# Designing a nanobody against a bacterial YCII-related domain-containing protein

Target, a YCII-related domain-containing protein: MAAHYLYRLQATRPMMLSEGPTPEEAAVIEQHSAYLRALADKGVVLFYGRTTNADETAFGIVVLGGESEDVARHIMGNDPSVRDGVMRAELYPFRIAYMARR

Starting nanobody, numbered sequentially along the chain: QVQLQESGGGLVQAGGSLRLSCAASGRIDSNTTMGWFRQAPGKEREFVATVSLLLDLTVYADFVKGRFTLSRDNAKNMVYLQMNSLKPEDTAVYYCGAVRIRRDGNGYRGEWYWGQGTQVTVSS

Folding the sequences together gives this model.
Amino acid sequence: MAAHYLYRLQATRPMMLSEGPTPEEAAVIEQHSAYLRALADKGVVLFYGRTTNADETAFGIVVLGGESEDVARHIMGNDPSVRDGVMRAELYPFRIAYMARR
Amino acid sequence: QVQLQESGGGLVQAGGSLRLSCAASGRIDSNTTMGWFRQAPGKEREFVATVSLLLDLTVYADFVKGRFTLSRDNAKNMVYLQMNSLKPEDTAVYYCGAVRIRRDGNGYRGEWYWGQGTQVTVSS
């Protein structure tokens, strides 16, 4: 049975979303977006997204499938946003209970 | 510690090609991401292409649009950037970069290393 993991992302600077990223933060976010898209194209990331509020409670999620916990932690740690300290992340074992058809 | 040495830059006409090389030495492990970044005068350094060694994952910036190909030779610790269909806006200093991931308390922190840069100039 394939294991799923989710990692949750939050900005390390609380005002990043409300005030906009600095040039340095924006460059890292661009790398982060490309990273997630490349993983999604390989089927490693099943889906990802974020809340659309801009206050300090905003967060993103990345849902992984078919990976071990060790590989999931490696993917999270190598996320450019985590690697370069723009976001912090936490990993959770995750079960997909239901997914609506499209 | 990682040392990086770029080569292969130069002057080329628009539509032309160049191949950049980066020789890496020092403490390179499976947590190392390597790649190419560029900086044009008056602009911020931006990523061009990277490869994660453990994940065997290559990531390209959107502006590449298939014109550049990143490759590597693990036996020689070399990373290459084949640049085709070059445009004047590709003119920049190109840097080889590497980052190692380290634990920093309960989190992660990248430790960055850079080469000296190699100039690429694309004339119209």
């Amino acid at each position: 049975m394939a294991a799923h993991y989710l990692y949750r992302l939050q900005a390390t600077r609380p005002m990043m979303l409300s005030e906009g990223p600095t040039p340095e933060e924006a460059a890292v976010i661009e790398q982060h977006s490309a990273y997630l898209r490349a993983l999604a194209d390989k089927g490693v990331v099943l889906f990802y997204g974020r809340t659309t509020n801009a206050d300090e409670t905003a967060f993103g999620i990345v849902v992984l499938g078919g990976e071990s916990e060790d590989v999931a932690r490696h993917i999270m740690g190598n996320d450019p946003s985590v690697r370069d300290g723009v976001m912090r992340a936490e990993l959770y074992p995750f079960r997909i209970a239901y997914m609506a058809r499209r | 510690q990682v040392q990086l040495q770029e080569s292969g830059g130069g002057l080329v006409q628009a539509g032309g090609s160049l191949r950049l090389s980066c020789a890496a030495s020092g403490r390179i492990d499976s947590n190392t991401t390597m790649g190419w970044f560029r900086q044009a005068p008056g602009k911020e350094r931006e990523f061009v292409a990277t490869v994660s060694l453990l994940l065997d994952l290559t990531v390209y910036a959107d502006f590449v649009k298939g014109r550049f190909t990143l490759s590597r030779d693990n036996a020689k610790n070399m990373v290459y950037l084949q640049m085709n269909s070059l445009k004047p806006e590709d003119t920049a200093v190109y840097y080889c970069g590497a980052v190692r991931i380290r634990r920093d308390g309960n989190g992660y922190r990248g430790e960055w290393y850079w080469g000296q840069g190699t100039q690429v100039t694309v004339s119209s």

All structures and binding outcomes here are computed predictions, and none is measured in an experiment.

## CDR2 and the target's helices

Would you expect L55G, in the binder's CDR2, to destabilise the complex? Yes, it is predicted to be far less stable than with the starting design, our first reference. L55 rests against the target's helical residues Y35, H74 and I75, whereas the glycine variant cannot be placed reliably. Removing the side chain probably empties a hydrophobic space between the helices.

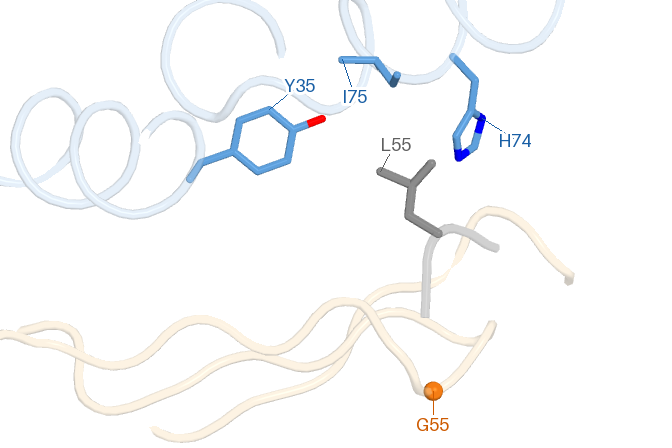
L55G overlaid on the reference pose near target Y35, H74 and I75, with the old side chain gray, the new one orange and target residues blue. Each close-up shows one of several predicted models, with close polar atoms joined by dashes; some don't hold up in repeat predictions, and the text doesn't count them.

Were the binder to carry L57D in CDR2, how would it fare? Likely far worse than the reference. L57 lies against target Y35, A38 and L39, and with aspartate no dependable binding position emerges. This largely nonpolar patch probably offers little to repay the cost of burying a charge.

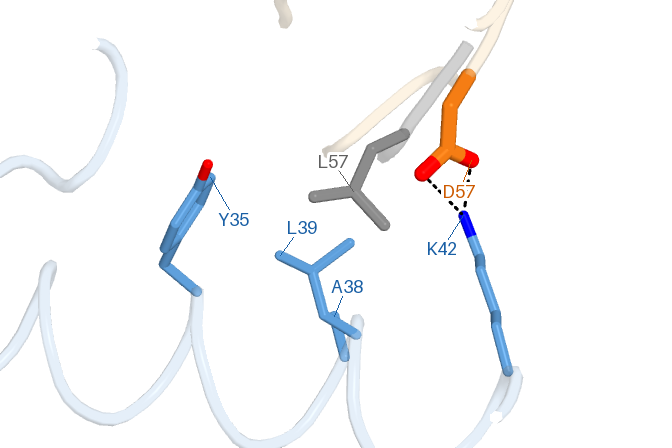
L57D beside target Y35, A38, L39 and K42.

## The CDR loops around target H74 and R83

Does combining L54Q in CDR2 with I101W, Y108L and G110F in CDR3 undermine what the reference does well? Yes, predicted binding suffers greatly. In the reference, L54 meets target H74, I101 meets R83, Y108 covers M76, G77 and V82, and G110 forms a backbone hydrogen bond with R83. The variant's placement is uncertain, and no single substitution can be blamed.

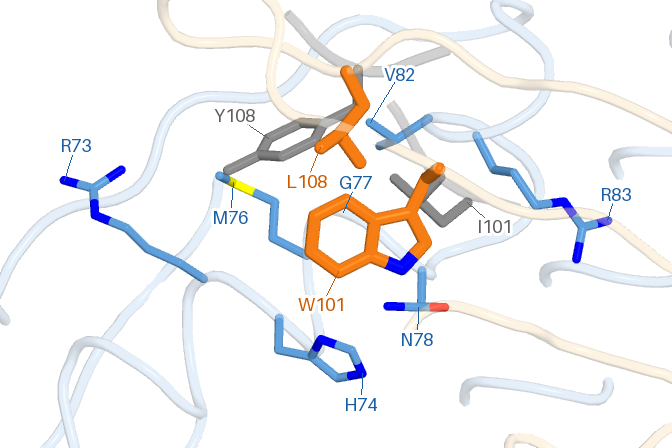
Y108L and I101W overlaid on the reference pose, with target R73, H74, M76, G77, N78, V82 and R83.

Would you expect R109G in CDR3 to destabilise the complex? No, the complex is likely stabilised, and this variant becomes the reference. Both residues only graze target R83. Elsewhere, binder S52 gains a hydrogen bond to target N78, binder R103 approaches the similarly charged R73, and binder W112 loses its packing against D84. Less positive charge near R83, or a more flexible loop, may explain the gain.

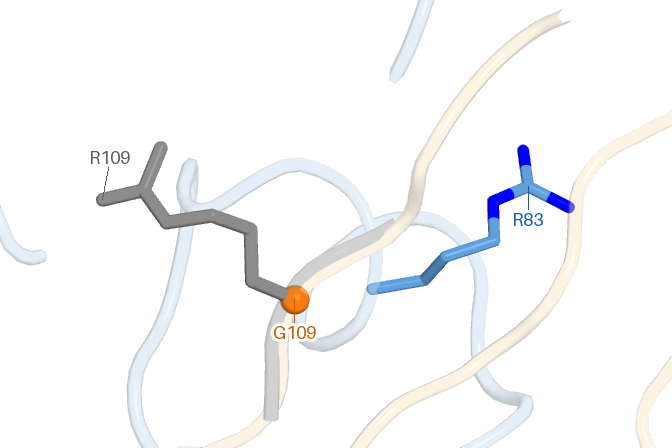
R109G beside target R83.

How would the binder fare with R103P in CDR3? Likely worse than the reference. Proline ends the close approach to positively charged target R73 but makes no lasting contact itself, and binder Y108 loses touch with target M76. Its constrained backbone may distort the loop enough to outweigh any relief from repulsion.

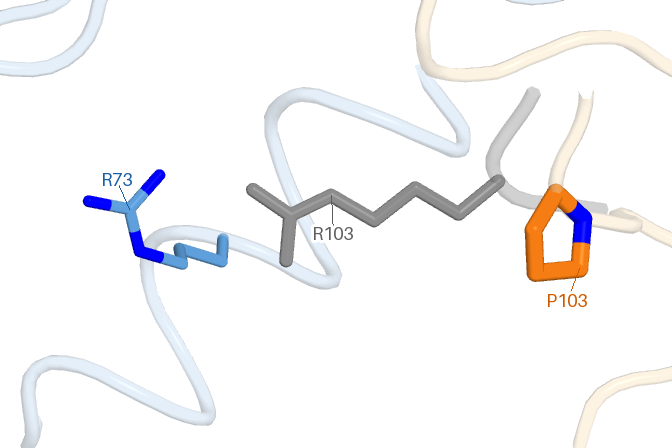
R103P beside target R73.

Does S52D in CDR2 undermine the reference? No, it is predicted to build on it, and joins R109G in the new reference. Serine hydrogen bonds to target N78, while aspartate both hydrogen bonds to H74 and nestles against it. That pairing appears to outweigh the loss of binder T33's hydrogen bond to N78, D56's backbone bond to K42 and L55's contact with I75.

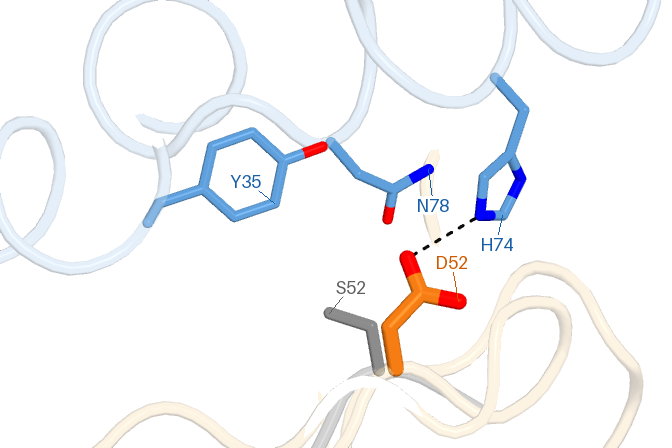
S52D among target Y35, H74 and N78.

Would you expect W112D in CDR3 to destabilise the complex? Yes, the predicted loss is large. Tryptophan lies against target R83 and hydrogen bonds to D84. Aspartate instead puts a negative charge beside D84, and binder G110 loses its backbone bond to R83. Repulsion and the missing aromatic surface probably both contribute.

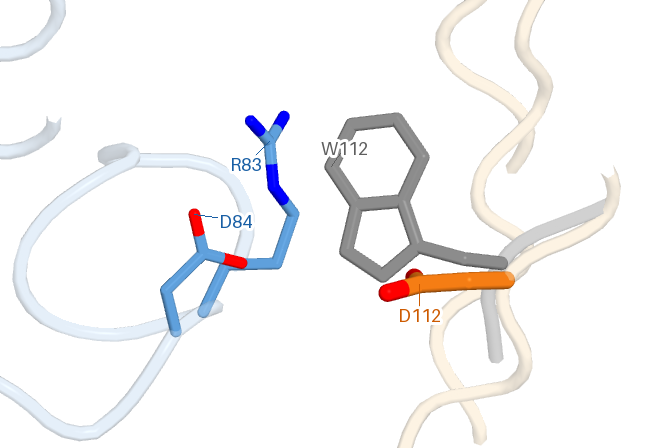
W112D beside target R83 and D84.

Were the binder to carry T33V in CDR1, how would it fare? Likely worse than the reference. Either residue only skims target N78 and R83, and binder V59 even gains contact with target A38. The contacts do not explain the decline, though threonine's hydroxyl may suit these polar surroundings better than a methyl group.

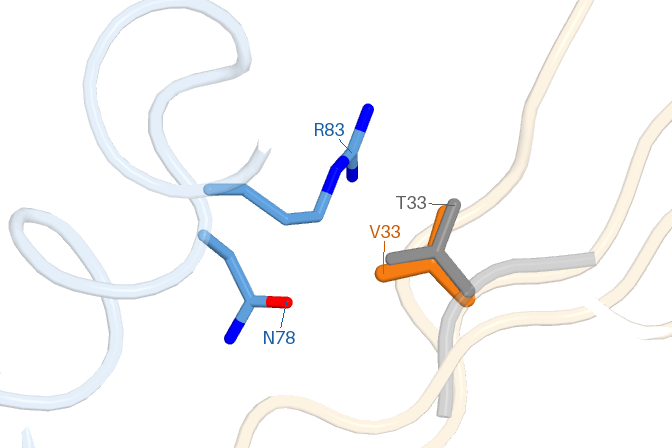
T33V beside target N78 and R83.

## Across the CDR2 and CDR3 surfaces

Does combining T50Y and L57V in CDR2 with I101L and Y108D in CDR3 undermine the reference? Yes, severely, according to the prediction. Binder Y50 only brushes target Q31, Y35 and P80, and L101 keeps isoleucine's partners. V57 no longer reaches target Y35, while D108 gives up M76, G77 and V82. These packing losses are plausible causes, but their effects cannot be separated.

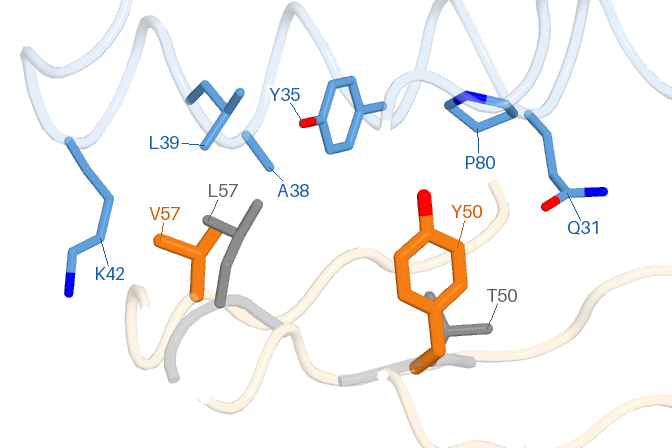
L57V and T50Y among target Q31, Y35, A38, L39, K42 and P80.

Would you expect L55F in CDR2 to destabilise the complex? Yes, it is likely much less stable. Leucine contacts target H74 in this reference, while phenylalanine also reaches V71 and I75. The added contacts do not account for the result, but the larger, rigid ring may fit poorly between the helices.

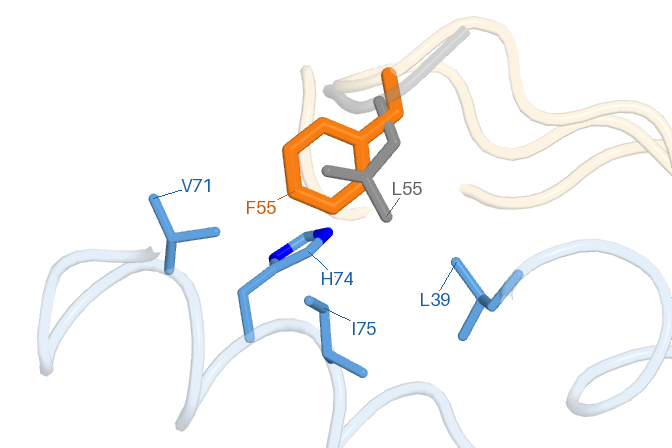
L55F among target L39, V71, H74 and I75.

How would the binder fare with D29S and T33I in CDR1, D52L in CDR2 and G109R in CDR3? Likely far worse than the reference, with no reliable placement on the target. In the reference, D29 has no lasting partner, T33 and G109 make only glancing contact, and D52 hydrogen bonds to target H74. Removing both earlier gains probably hurts, although the CDR1 substitutions may contribute too.

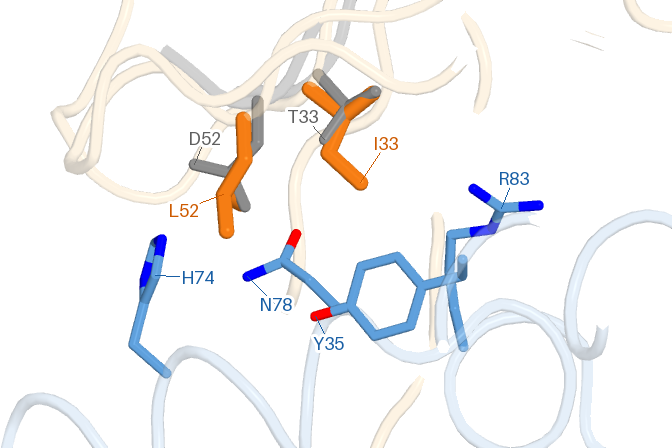
D52L and T33I among target Y35, H74, N78 and R83.

Does G110A in CDR3 undermine what the reference does well? No, it is predicted to keep pace, though it is not carried forward. The backbone hydrogen bond with target R83 gives way to a light touch, and binder W112 loses its bond to target D84. Neither hydrogen bond therefore seems essential.

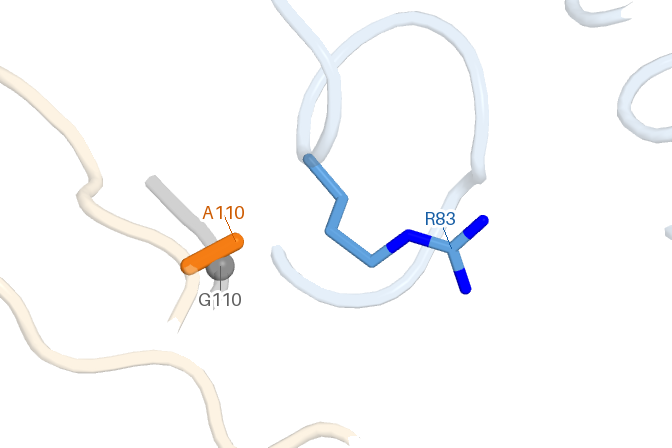
G110A beside target R83.

Would you expect I101L in CDR3 to destabilise the complex? No, stability likely stays about the same, and the reference stands. Both isomers sit against target G77, N78 and R83, suggesting that the exact branching matters little. Binder T33 and D52 gain hydrogen bonds to N78, while W112 loses its packing against R83.

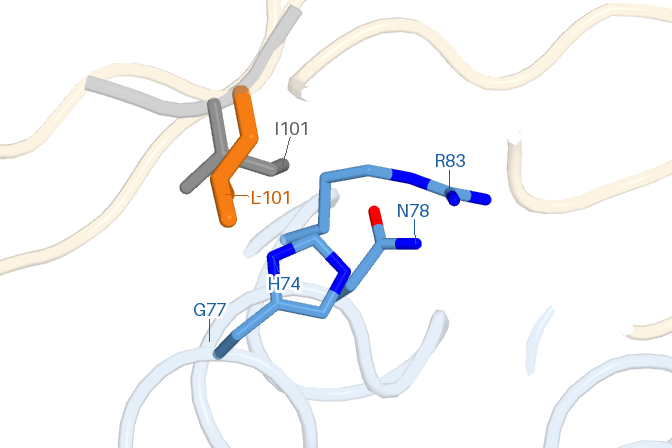
I101L among target H74, G77, N78 and R83.

Were the binder to carry L55I, L57K and V59I in CDR2 with G110F in CDR3, how would it fare? Likely far worse than the reference. The original residues engage target H74, the A34 to K42 stretch and R83, but the variant finds no convincing position. A charge at binder position 57 or bulk at 110 could be responsible, though neither is isolated here.

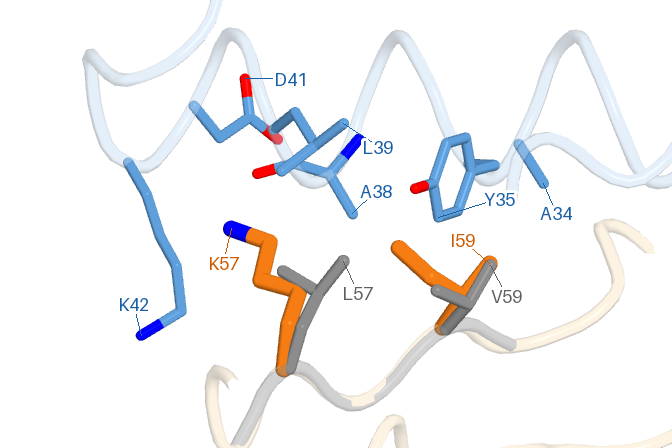
L57K and V59I overlaid on the reference pose, with target A34, Y35, A38, L39, D41 and K42.

## The target's R83 patch and the interface rim

Does V99M in CDR3 undermine the reference? Yes, predicted binding is worse. Both side chains lean on target R83, but binder G110 loses its backbone bond to that residue. Since G110A tolerates the same loss, the contacts alone are an incomplete explanation. The longer methionine may fit less neatly than compact valine.

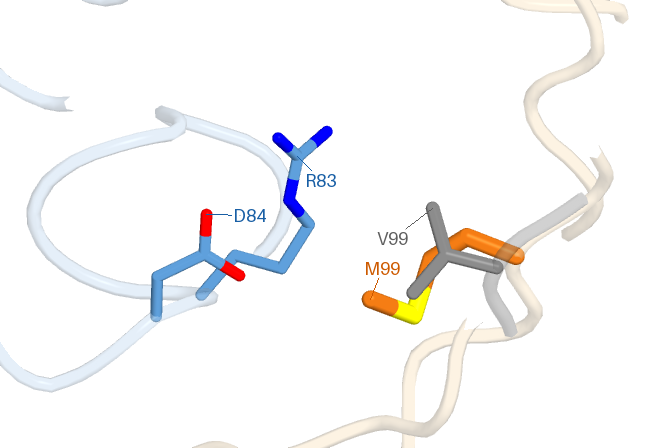
V99M beside target R83 and D84.

Would you expect I101F in CDR3 to destabilise the complex? No, predicted stability is about the same, and the reference is kept. The ring retains target G77, N78 and R83 and adds H74. As with leucine, the binder gains hydrogen bonds to N78 and loses W112's packing against R83. This position seems to accept extra bulk without profiting from it.

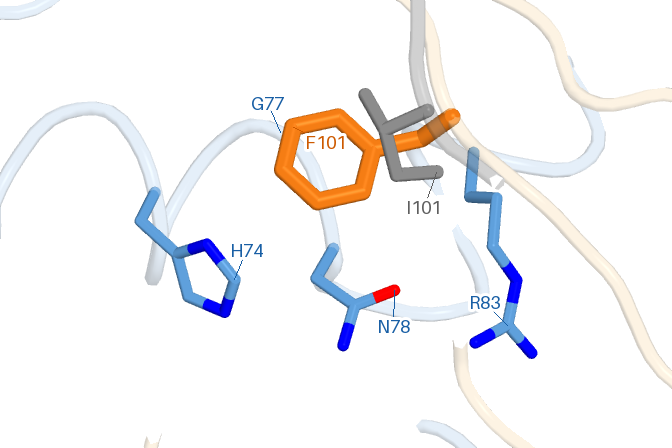
I101F among target H74, G77, N78 and R83.

How would the binder fare with V99E in CDR3? Likely far worse than the reference. Glutamate keeps valine's contact with target R83 and adds a salt bridge, but it also approaches negatively charged D84, and binder I101 loses contact with R83. Repulsion and the cost of stripping water from the carboxylate may outweigh the salt bridge.

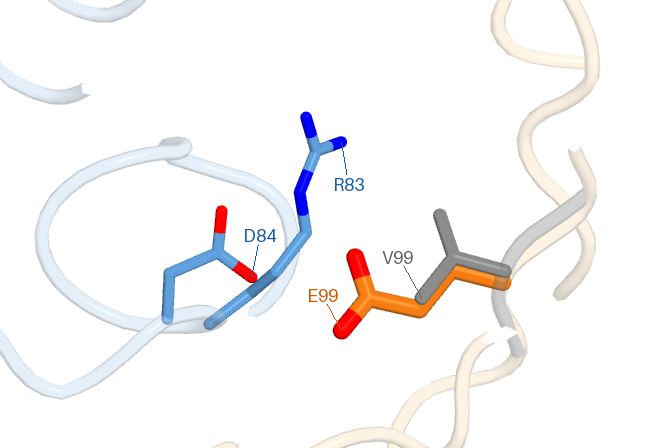
V99E beside target R83 and D84.

Does T50N in CDR2 undermine the reference? No, it likely keeps pace, and the reference is unchanged. Threonine only grazes target Q31 and asparagine has no persistent partner, so little seems to be at stake. Binder W112's hydrogen bond to target D84 again disappears without evident cost.

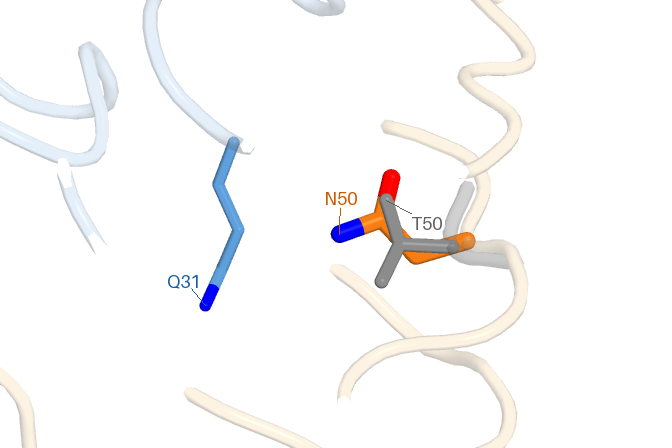
T50N beside target Q31.

Would you expect T58I in CDR2, together with R100T, I101V and R103V in CDR3, to destabilise the complex? No, the complex is likely stabilised, and all four are carried forward. Binder position 58 still only skims target A38, position 100 still has no lasting partner, and V101 keeps target G77, N78 and R83. V103 removes the positive charge near target R73, and binder N31 gains a hydrogen bond to N78. Reduced repulsion is a plausible reason, but no substitution can take the credit alone.

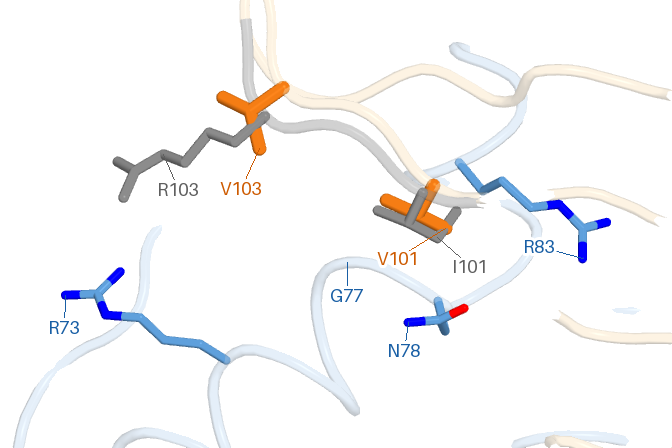
I101V and R103V among target R73, G77, N78 and R83.

## The whole interface

The best design carries S52D, T58I, R100T, I101V, R103V and R109G. It is predicted to bind far better than the starting nanobody, with a confidently modelled interface.

Its sequence: QVQLQESGGGLVQAGGSLRLSCAASGRIDSNTTMGWFRQAPGKEREFVATVDLLLDLIVYADFVKGRFTLSRDNAKNMVYLQMNSLKPEDTAVYYCGAVTVRVDGNGYGGEWYWGQGTQVTVSS

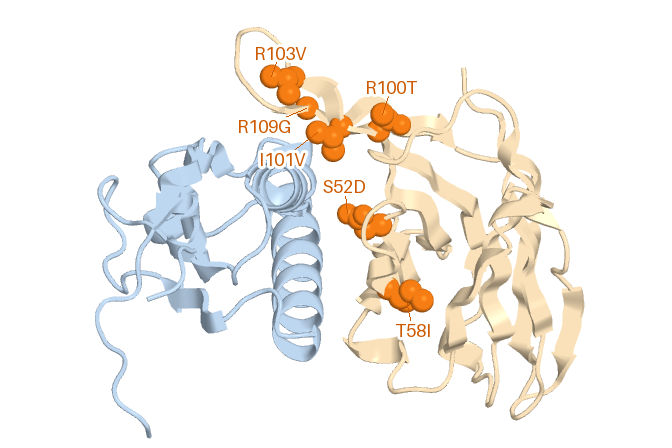
The final complex, with the target pale blue, the binder pale orange and side chains that differ from the start shown as orange spheres.

Against the target's helices, the predictions favor a hydrophobic CDR2 face: binder L54 and L55 on target H74, L57 on Y35, A38, L39 and K42, and V59 on A34 and Y35. Leucine suits position 55 much better than glycine or phenylalanine, and position 57 should avoid aspartate. Nearby they favor polar residues, with binder D52 hydrogen bonding to target H74 and threonine preferred to valine at binder position 33.

In CDR3, they favor compact V99 and aromatic W112 against target R83. Binder Y108 on target M76, G77 and V82 also seems worth keeping, although it is only changed alongside other residues. Binder position 101 accepts hydrophobic side chains of several sizes, and 110 accepts glycine or alanine.

The predictions also lean toward fewer CDR3 arginines near target R73 and R83, provided proline is not the replacement at binder position 103. They strongly disfavor acidic side chains at binder positions 99 and 112, where any attraction to target R83 comes with a close approach to D84.